The starting design is an antibody Fv modelled against UPF0225 protein J5U18_05080 from Sphingobacteriaceae. Every structure and binding verdict here comes from computation, not experiment.

Target: MKQSCPCGLAESYENCCLRIHSDLKVATTAEKLMRARYTAFVVQNIDFLVHTYHPSTRGEQEPEAIAQWAAENKWVGLEIIHATANTVEFKAHFLDASMQAHTHHERSTFKEFEGCWYFVDGLLVS

Starting design: VH: QVQLVQSGAEVKKPGASVKVSCKGSGYIFIFRNIHWVRQAPGQRLEWIGEINPKTGKTKYNQKFKGRVTLTVDISASTAYMELSSLRSEDTAVYYCARLKYTSTYKFLDIWGQGTLVTVSS VL: DVVMTQSPLSLPVTPGEPASISCRSSQSSLHRLGRIRINWYLQKPGQSPQLLIYGTSNRASGVPDRFSGSGSGTDFTLKISRVEAEDVGVYYCMQLRKGIATFGQGTKVEIK

Here is the predicted structure of the unmutated complex.
Amino acid sequence: MKQSCPCGLAESYENCCLRIHSDLKVATTAEKLMRARYTAFVVQNIDFLVHTYHPSTRGEQEPEAIAQWAAENKWVGLEIIHATANTVEFKAHFLDASMQAHTHHERSTFKEFEGCWYFVDGLLVS
Amino acid sequence: QVQLVQSGAEVKKPGASVKVSCKGSGYIFIFRNIHWVRQAPGQRLEWIGEINPKTGKTKYNQKFKGRVTLTVDISASTAYMELSSLRSEDTAVYYCARLKYTSTYKFLDIWGQGTLVTVSS
Amino acid sequence: DVVMTQSPLSLPVTPGEPASISCRSSQSSLHRLGRIRINWYLQKPGQSPQLLIYGTSNRASGVPDRFSGSGSGTDFTLKISRVEAEDVGVYYCMQLRKGIATFGQGTKVEIK
Repeated sequence: MKQSCPCGLAESYENCCLRIHSDLKVATTAEKLMRARYTAFVVQNIDFLVHTYHPSTRGEQEPEAIAQWAAENKWVGLEIIHATANTVEFKAHFLDASMQAHTHHERSTFKEFEGCWYFVDGLLVS
Repeated sequence: QVQLVQSGAEVKKPGASVKVSCKGSGYIFIFRNIHWVRQAPGQRLEWIGEINPKTGKTKYNQKFKGRVTLTVDISASTAYMELSSLRSEDTAVYYCARLKYTSTYKFLDIWGQGTLVTVSS
Repeated sequence: DVVMTQSPLSLPVTPGEPASISCRSSQSSLHRLGRIRINWYLQKPGQSPQLLIYGTSNRASGVPDRFSGSGSGTDFTLKISRVEAEDVGVYYCMQLRKGIATFGQGTKVEIK
């Protein structure tokens, strides 16, 4: 039995977020990109996380810091709260290094650039 | 719990060097960069530099070019800041602080208690 | 080279009164889609700085709800709805950009 994709959809990783990790054009909506970015944290695909930042903000990212956050946490699940054409509100559930449970609740903004979706910025929802 | 504990106060003469230690506990040391910040009497906080303890990679404030060296001892969970060719203007409290990083936010969440370095003839 | 500019630099208050501190980043927001974000720190007398607000508006754990942060573009504000005696100290805004931490001049809040 194949495990479902970490992003929470029923398809396998290979038939879901891996296709987007292999070809960004497969992410035809902001929600699909956000799911693929969450899965990239789970599988520690840091290159995908960096390269899917919008060009206007990409140069300010620190790949080593992103990798540290992805690696130090055990990602448990993703819950989509609300999605529009260019925003996604979600909860990412994880365990920290002390095995304490946390929820990262964010409203993320996305924009198309040259036919592909990119992550712009997010706001923490308390 | 999580804390950064620094070495004790130092009195130095101009031209000497000082090495301040910063021991982290209660977290996985290599997962958090360490920043160094100083505060001269009555002055603002001034950034000195940053070290990635996993890779040893550093960034420095150009004001201190050639005089500051940041290092780590991973086995001791300890970061070090060495400042050479000391001047009276280097009299300050020196802090270490831990970087916290999420997908959208970065900030210094835990600070050491500070180390007073006094440079006088 | 980011410069962070605070106003006022000195802020005498009566306990129970509100307080407001402004911070401006010199970073250009021209052609930028993402938000500029800043952090606020309180340095109480004789203590190291402590995190108060991160990401412009998020209170750090244990910070009372009388503290709030806001702002957009290059202009940011810290508000204390009712100042208490334990709130005295120097408040710093700070921006982390490309691994470089830049602090404002500080705002000294004291009881008058």

Numbering is sequential along each chain. Antibody residues are marked heavy or light; all others are the target's.

CDR-H3 stretches from helical A65 and W69 to strand residues G122 and L124, and CDR-L1 meets the same strand around D121. Basic antibody side chains pair with E60, E62, E64, E72 and D121. Each mutant is compared with the baseline, the best design so far.

## Mutant 1

Problem: Heavy K59 has no steady contact, light R32 grazes S56 and E60, and light G99 makes a backbone hydrogen bond to E62. What do heavy K59R, light R32K and light G99D do?

Solution: They are expected to reduce affinity sharply, and no reliable pose emerges. Aspartate beside E62 is a plausible culprit, though its effect is not isolated.

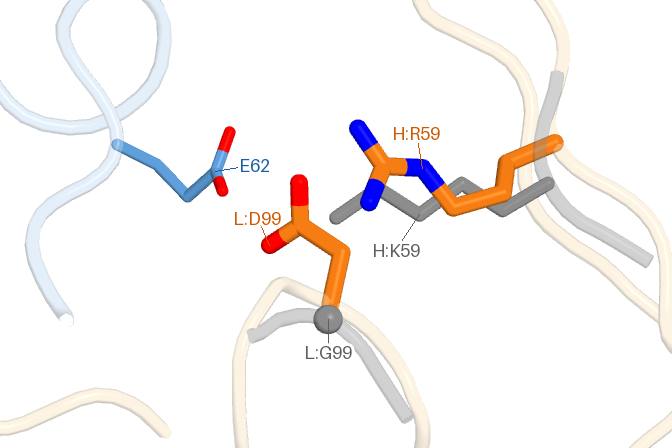
Light G99D and heavy K59R near E62, with old side chains gray, new ones orange and target residues blue. These views use one predicted model apiece and draw its polar contacts as dashes; the description keeps to bonds found in a majority of the models.

## Mutant 2

Problem: Heavy L99, in CDR-H3, makes no lasting contact. How does heavy L99R fare?

Solution: It is predicted to stabilize the complex and becomes the baseline. The arginine forms a salt bridge with E62 and a hydrogen bond to Q68, while heavy N52 gains a hydrogen bond to E64. A long, positive side chain apparently suits this acidic patch.

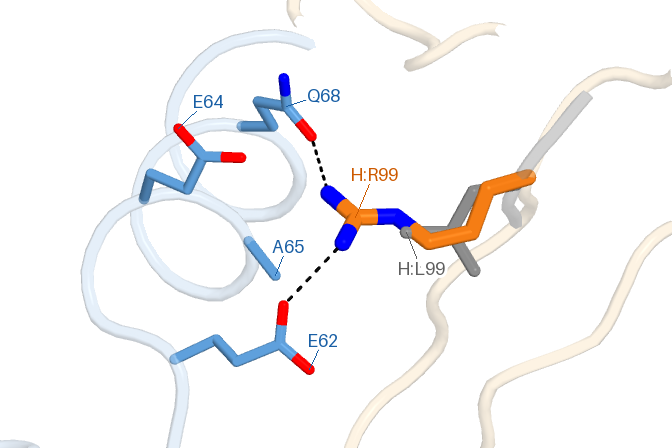
Heavy L99R with E62, E64, A65 and Q68.

## Mutant 3

Problem: Heavy F31 rests on A71 and E72, heavy Y101 on A65, I66 and W69, and light L33 on H54, S56, K111 and V120. What follows from heavy F31N, heavy Y101I and light L33M?

Solution: This is a much poorer predicted binder. Heavy I101 keeps A65 and W69, but heavy N31 and light M33 only skim the target. Thinner packing at several sites probably adds up.

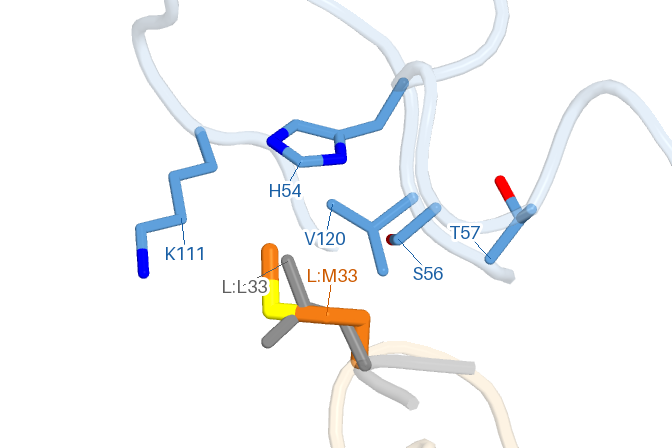
Light L33M with H54, S56, T57, K111 and V120.

## Mutant 4

Problem: Light R37, in CDR-L1, forms a salt bridge with D121 and hydrogen-bonds to the G122 backbone. What does light R37Y change?

Solution: It is predicted to destabilize the complex greatly. Tyrosine hydrogen-bonds to both partners and lies against L123, which suggests that the missing positive charge is what matters.

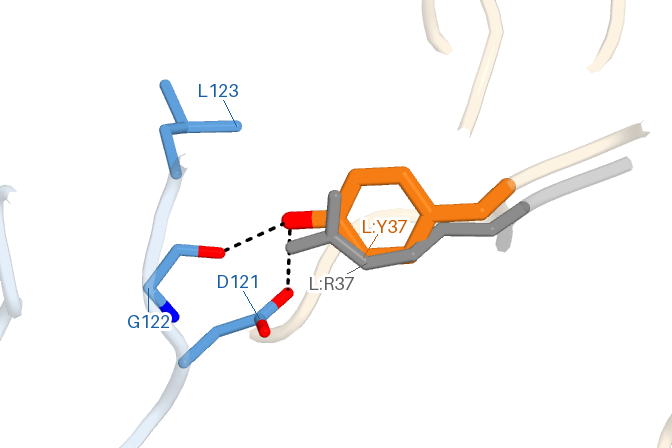
Light R37Y with D121, G122 and L123.

## Mutant 5

Problem: In this baseline, light R32 of CDR-L1 forms a salt bridge with E60. How does light R32N compare?

Solution: Predicted affinity is about the same. Asparagine merely brushes S56, so this bridge seems dispensable, perhaps because CDR-L3 also engages E60. The baseline stays.

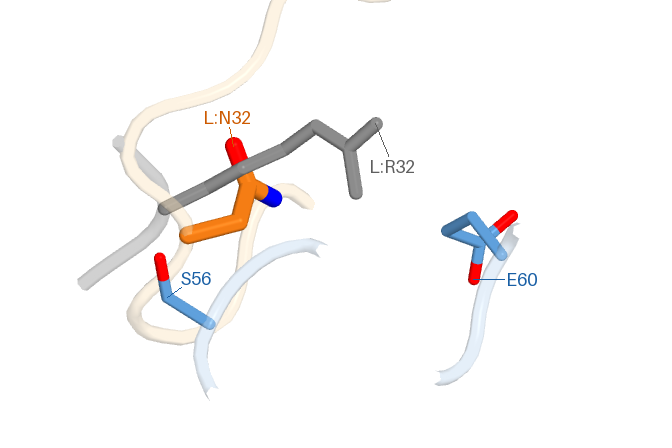
Light R32N with S56 and E60.

## Mutant 6

Problem: Heavy F31 covers A71 and E72, heavy T55 has no steady partner, and heavy S103 touches W69 and hydrogen-bonds to E106. What comes of heavy F31L, T55S and S103G?

Solution: Together they are expected to enhance affinity, and all enter the baseline. Heavy L31 preserves the packing, while heavy S55 and G103 make only glancing contact. Heavy T104 takes over the bond to E106, possibly because glycine lets the loop resettle.

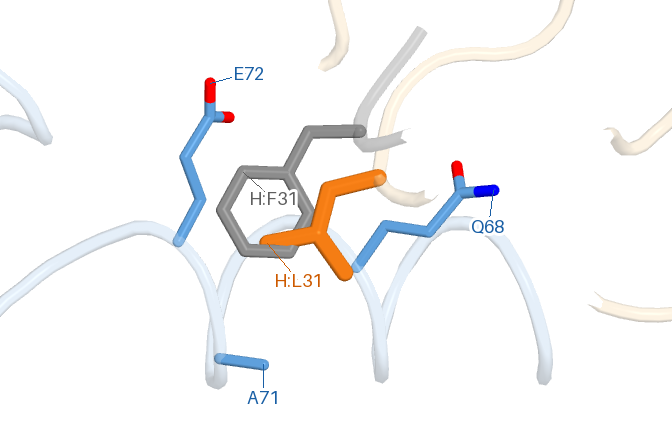
Heavy F31L with Q68, A71 and E72.

## Mutant 7

Problem: Heavy L31 meets A71 and E72, heavy Y105 lies on L124 and hydrogen-bonds to its backbone, and light L33 touches H54 and S56. How do heavy L31E, heavy Y105L and light L33Y fare?

Solution: Expected affinity is greatly reduced, with no dependable pose. Glutamate may repel E72, and leucine lacks tyrosine's hydrogen-bonding hydroxyl.

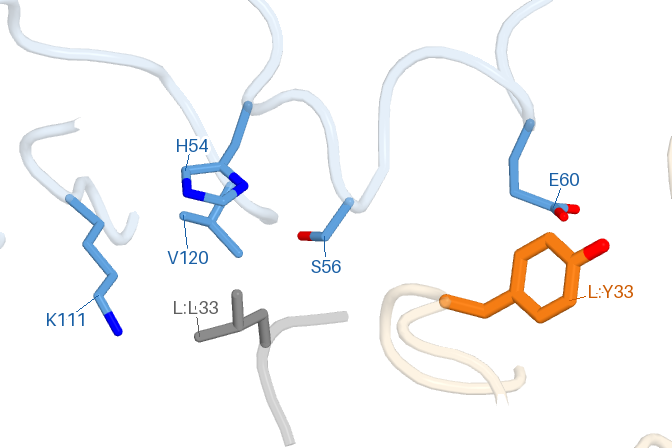
Light L33Y laid onto the baseline pose, with H54, S56, E60, K111 and V120.

## Mutant 8

Problem: Heavy E50 sits near the like-charged E62, heavy Y101 contacts A65, I66 and W69, and heavy Y105 holds L124. What about heavy E50T, Y101L and Y105K?

Solution: The result is a far poorer predicted binder whose pose is uncertain. Like mutant 7, it replaces heavy Y105, which implicates that tyrosine without proving its role.

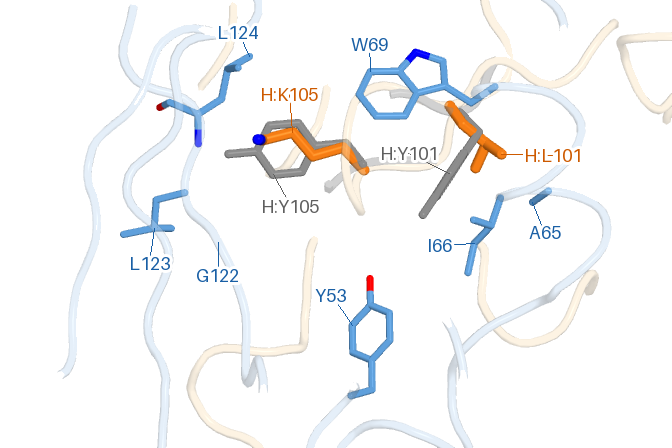
Heavy Y101L and Y105K laid onto the baseline pose, with A65, I66, W69 and L124.

## Mutant 9

Problem: Light K98, in CDR-L3, leans on E60 and forms a salt bridge with it. What does light K98D do?

Solution: The mutation is expected to reduce affinity. Aspartate makes a backbone hydrogen bond to E62 but brings a like charge close to it, and repulsion probably outweighs the bond.

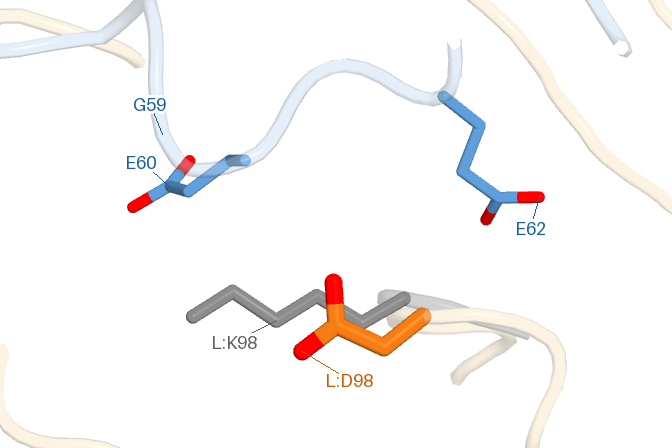
Light K98D with G59, E60 and E62.

## Mutant 10

Problem: Heavy L31 contacts A71 and E72, heavy R99 engages E62, A65 and Q68, and heavy T104 reaches E106 and G122. What follows from heavy L31K, R99T and T104S?

Solution: They are predicted to destabilize the complex severely. Heavy K31 shifts to Q68, heavy T99 has no steady partner, and heavy S104 hardly reaches the surface. Given mutant 2, losing the arginine likely contributes.

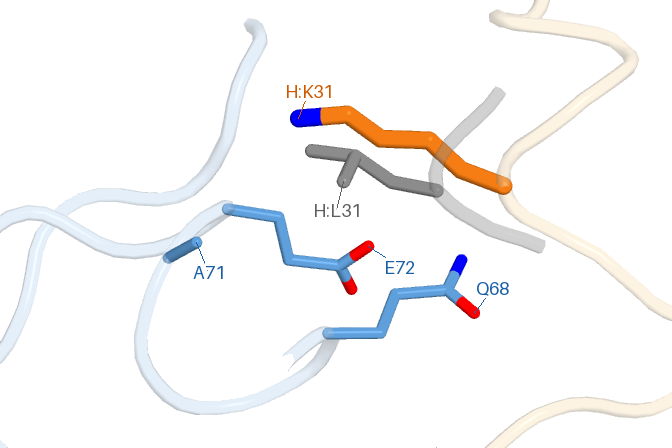
Heavy L31K with Q68, A71 and E72.

## Mutant 11

Problem: Heavy L31, in CDR-H1, sits against A71 and E72. How does the reversion heavy L31F compare?

Solution: Predicted stability is essentially unchanged, so the baseline keeps leucine. Phenylalanine covers the same residues, suggesting that either hydrophobic side chain serves and that mutant 6 owes its gain to its other mutations.

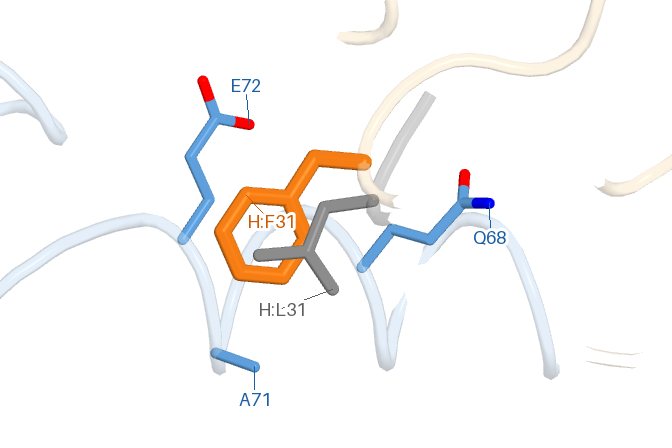
Heavy L31F with Q68, A71 and E72.

## Mutant 12

Problem: Heavy R32 pairs with E72, heavy Y101 contacts A65, I66 and W69, and heavy G103 grazes Y53 and W69. What do heavy R32K, Y101L and G103E do?

Solution: They make a poorer predicted binder. Heavy K32 keeps its bridge, and heavy E103 pairs with target R37 while contacting F41, Y53 and W69. However, heavy L101 holds only W69 and heavy R99 loses its E62 bridge, so accommodating glutamate may displace the loop.

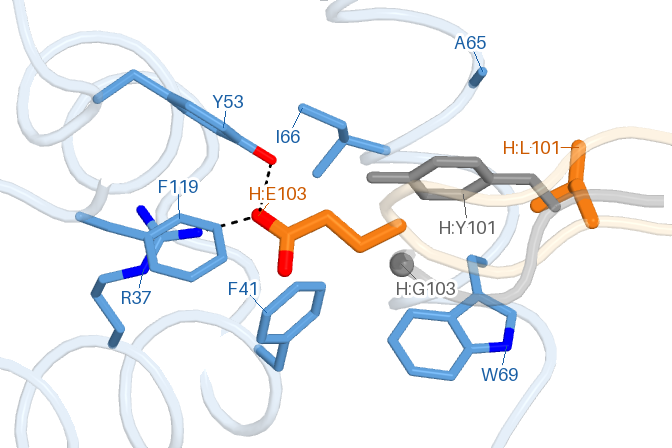
Heavy G103E and Y101L with target R37, F41, Y53, A65 and W69.

## Mutant 13

Problem: Heavy R32 pairs with E72, light L33 touches H54 and S56, and light K98 pairs with E60. How do heavy R32E, light L33Y and light K98T fare?

Solution: They are expected to reduce affinity. Light Y33 rests on H54 and K111, and light T98 on E60, but both salt bridges vanish and heavy E32 faces E72. The charge mismatch plausibly outweighs hydrogen bonds gained elsewhere.

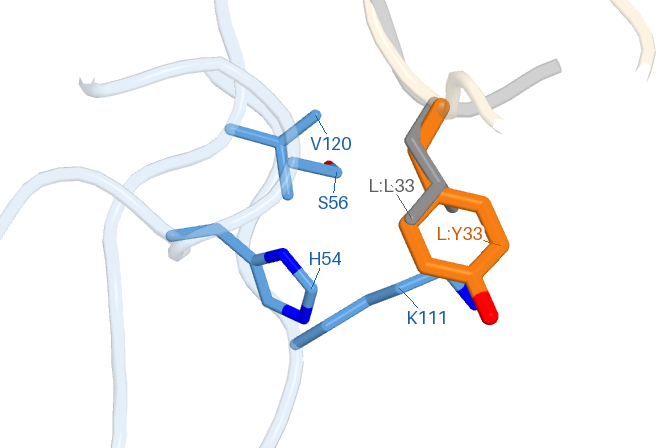
Light L33Y with H54, S56, K111 and V120.

## Mutant 14

Problem: Heavy I28 lies on A97, heavy L31 on A71 and E72, and heavy Y101 on A65, I66 and W69. What comes of heavy I28T, L31F and Y101I?

Solution: This is a better predicted binder and becomes the baseline. Heavy T28 only brushes A97, heavy F31 keeps both partners, and heavy I101 retains A65 and W69. Heavy K59 now pairs with E62, heavy T102 meets L124, and heavy T104 trades its E106 bond for packing against F119. A reseated CDR-H3 may explain the gain, but no single mutation can be credited.

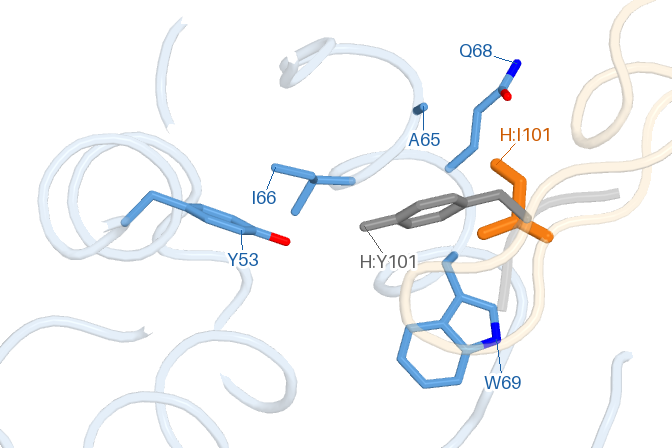
Heavy Y101I with Y53, A65, I66, Q68 and W69.

## Mutant 15

Problem: Heavy E50, in CDR-H2, sits near the acidic E62 and E64. What does heavy E50N change?

Solution: Expected affinity stays about level, and the baseline stands. Asparagine makes no steady contact and removes the like charge, but heavy K59 loses its E62 bridge. The effects may cancel.

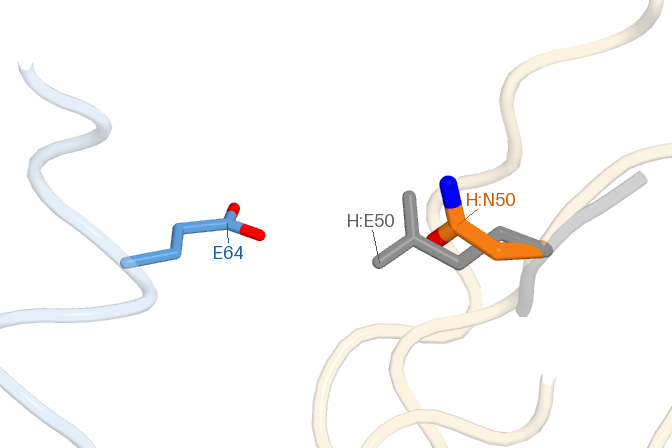
Heavy E50N with E64.

## Mutant 16

Problem: Heavy I101 contacts A65 and W69, heavy G103 skims W69, H104 and E106, and light R97 pairs with E60. What follows from heavy I101M, heavy G103M and light R97D?

Solution: They are predicted to destabilize the complex greatly. Heavy M103 nestles among F41, W69, W75, F90 and H104, yet heavy M101 loses W69 and light D97 finds no partner. Reversing a charge near E60 and disturbing CDR-H3 probably cost more than the packing returns.

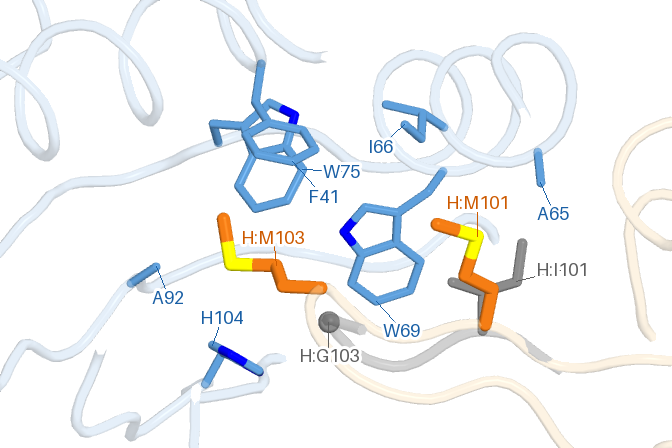
Heavy G103M and I101M with F41, A65, I66, W69, W75 and H104.

## What the predictions favor

Mutant 14 is the best overall, a far better predicted binder than the start. It carries heavy I28T, T55S, L99R, Y101I and S103G, with heavy position 31 back to phenylalanine.

Final design: VH: QVQLVQSGAEVKKPGASVKVSCKGSGYTFIFRNIHWVRQAPGQRLEWIGEINPKSGKTKYNQKFKGRVTLTVDISASTAYMELSSLRSEDTAVYYCARRKITGTYKFLDIWGQGTLVTVSS VL: DVVMTQSPLSLPVTPGEPASISCRSSQSSLHRLGRIRINWYLQKPGQSPQLLIYGTSNRASGVPDRFSGSGSGTDFTLKISRVEAEDVGVYYCMQLRKGIATFGQGTKVEIK

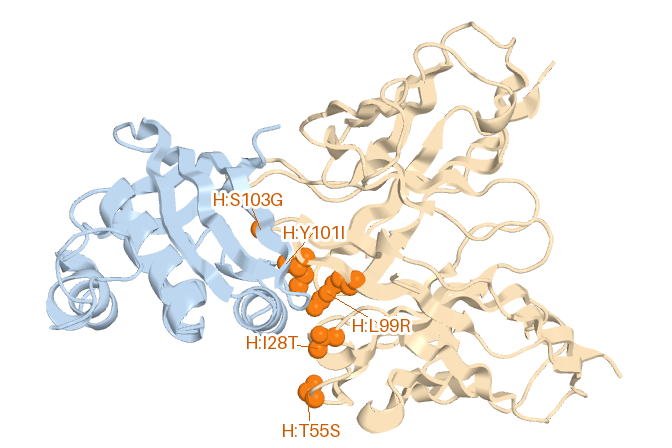
The final complex, with the target pale blue, the binder pale orange and side chains that differ from the start as orange spheres.

The predictions favor positive charge facing this target's acidic residues. Single mutations support arginine at heavy 99, which finally pairs with both E62 and E64, and at light 37, opposite D121. Heavy R32 at E72 and light R97 at E60 fit the pattern, though they change only in combinations. Not every charge counts, since light R32 and heavy E50 can each become asparagine with little predicted effect.

For packing, the models favor phenylalanine or leucine at heavy 31 and, on evidence from combined mutations, isoleucine at heavy 101 against A65 and W69, glycine at heavy 103, tyrosine at heavy 105 against L124, and leucine at light 33. They argue against acidic side chains at light 97 to 99 or heavy 31 and 32, and suggest caution with larger residues at heavy 103, whose extra contacts come only in poorer predicted binders.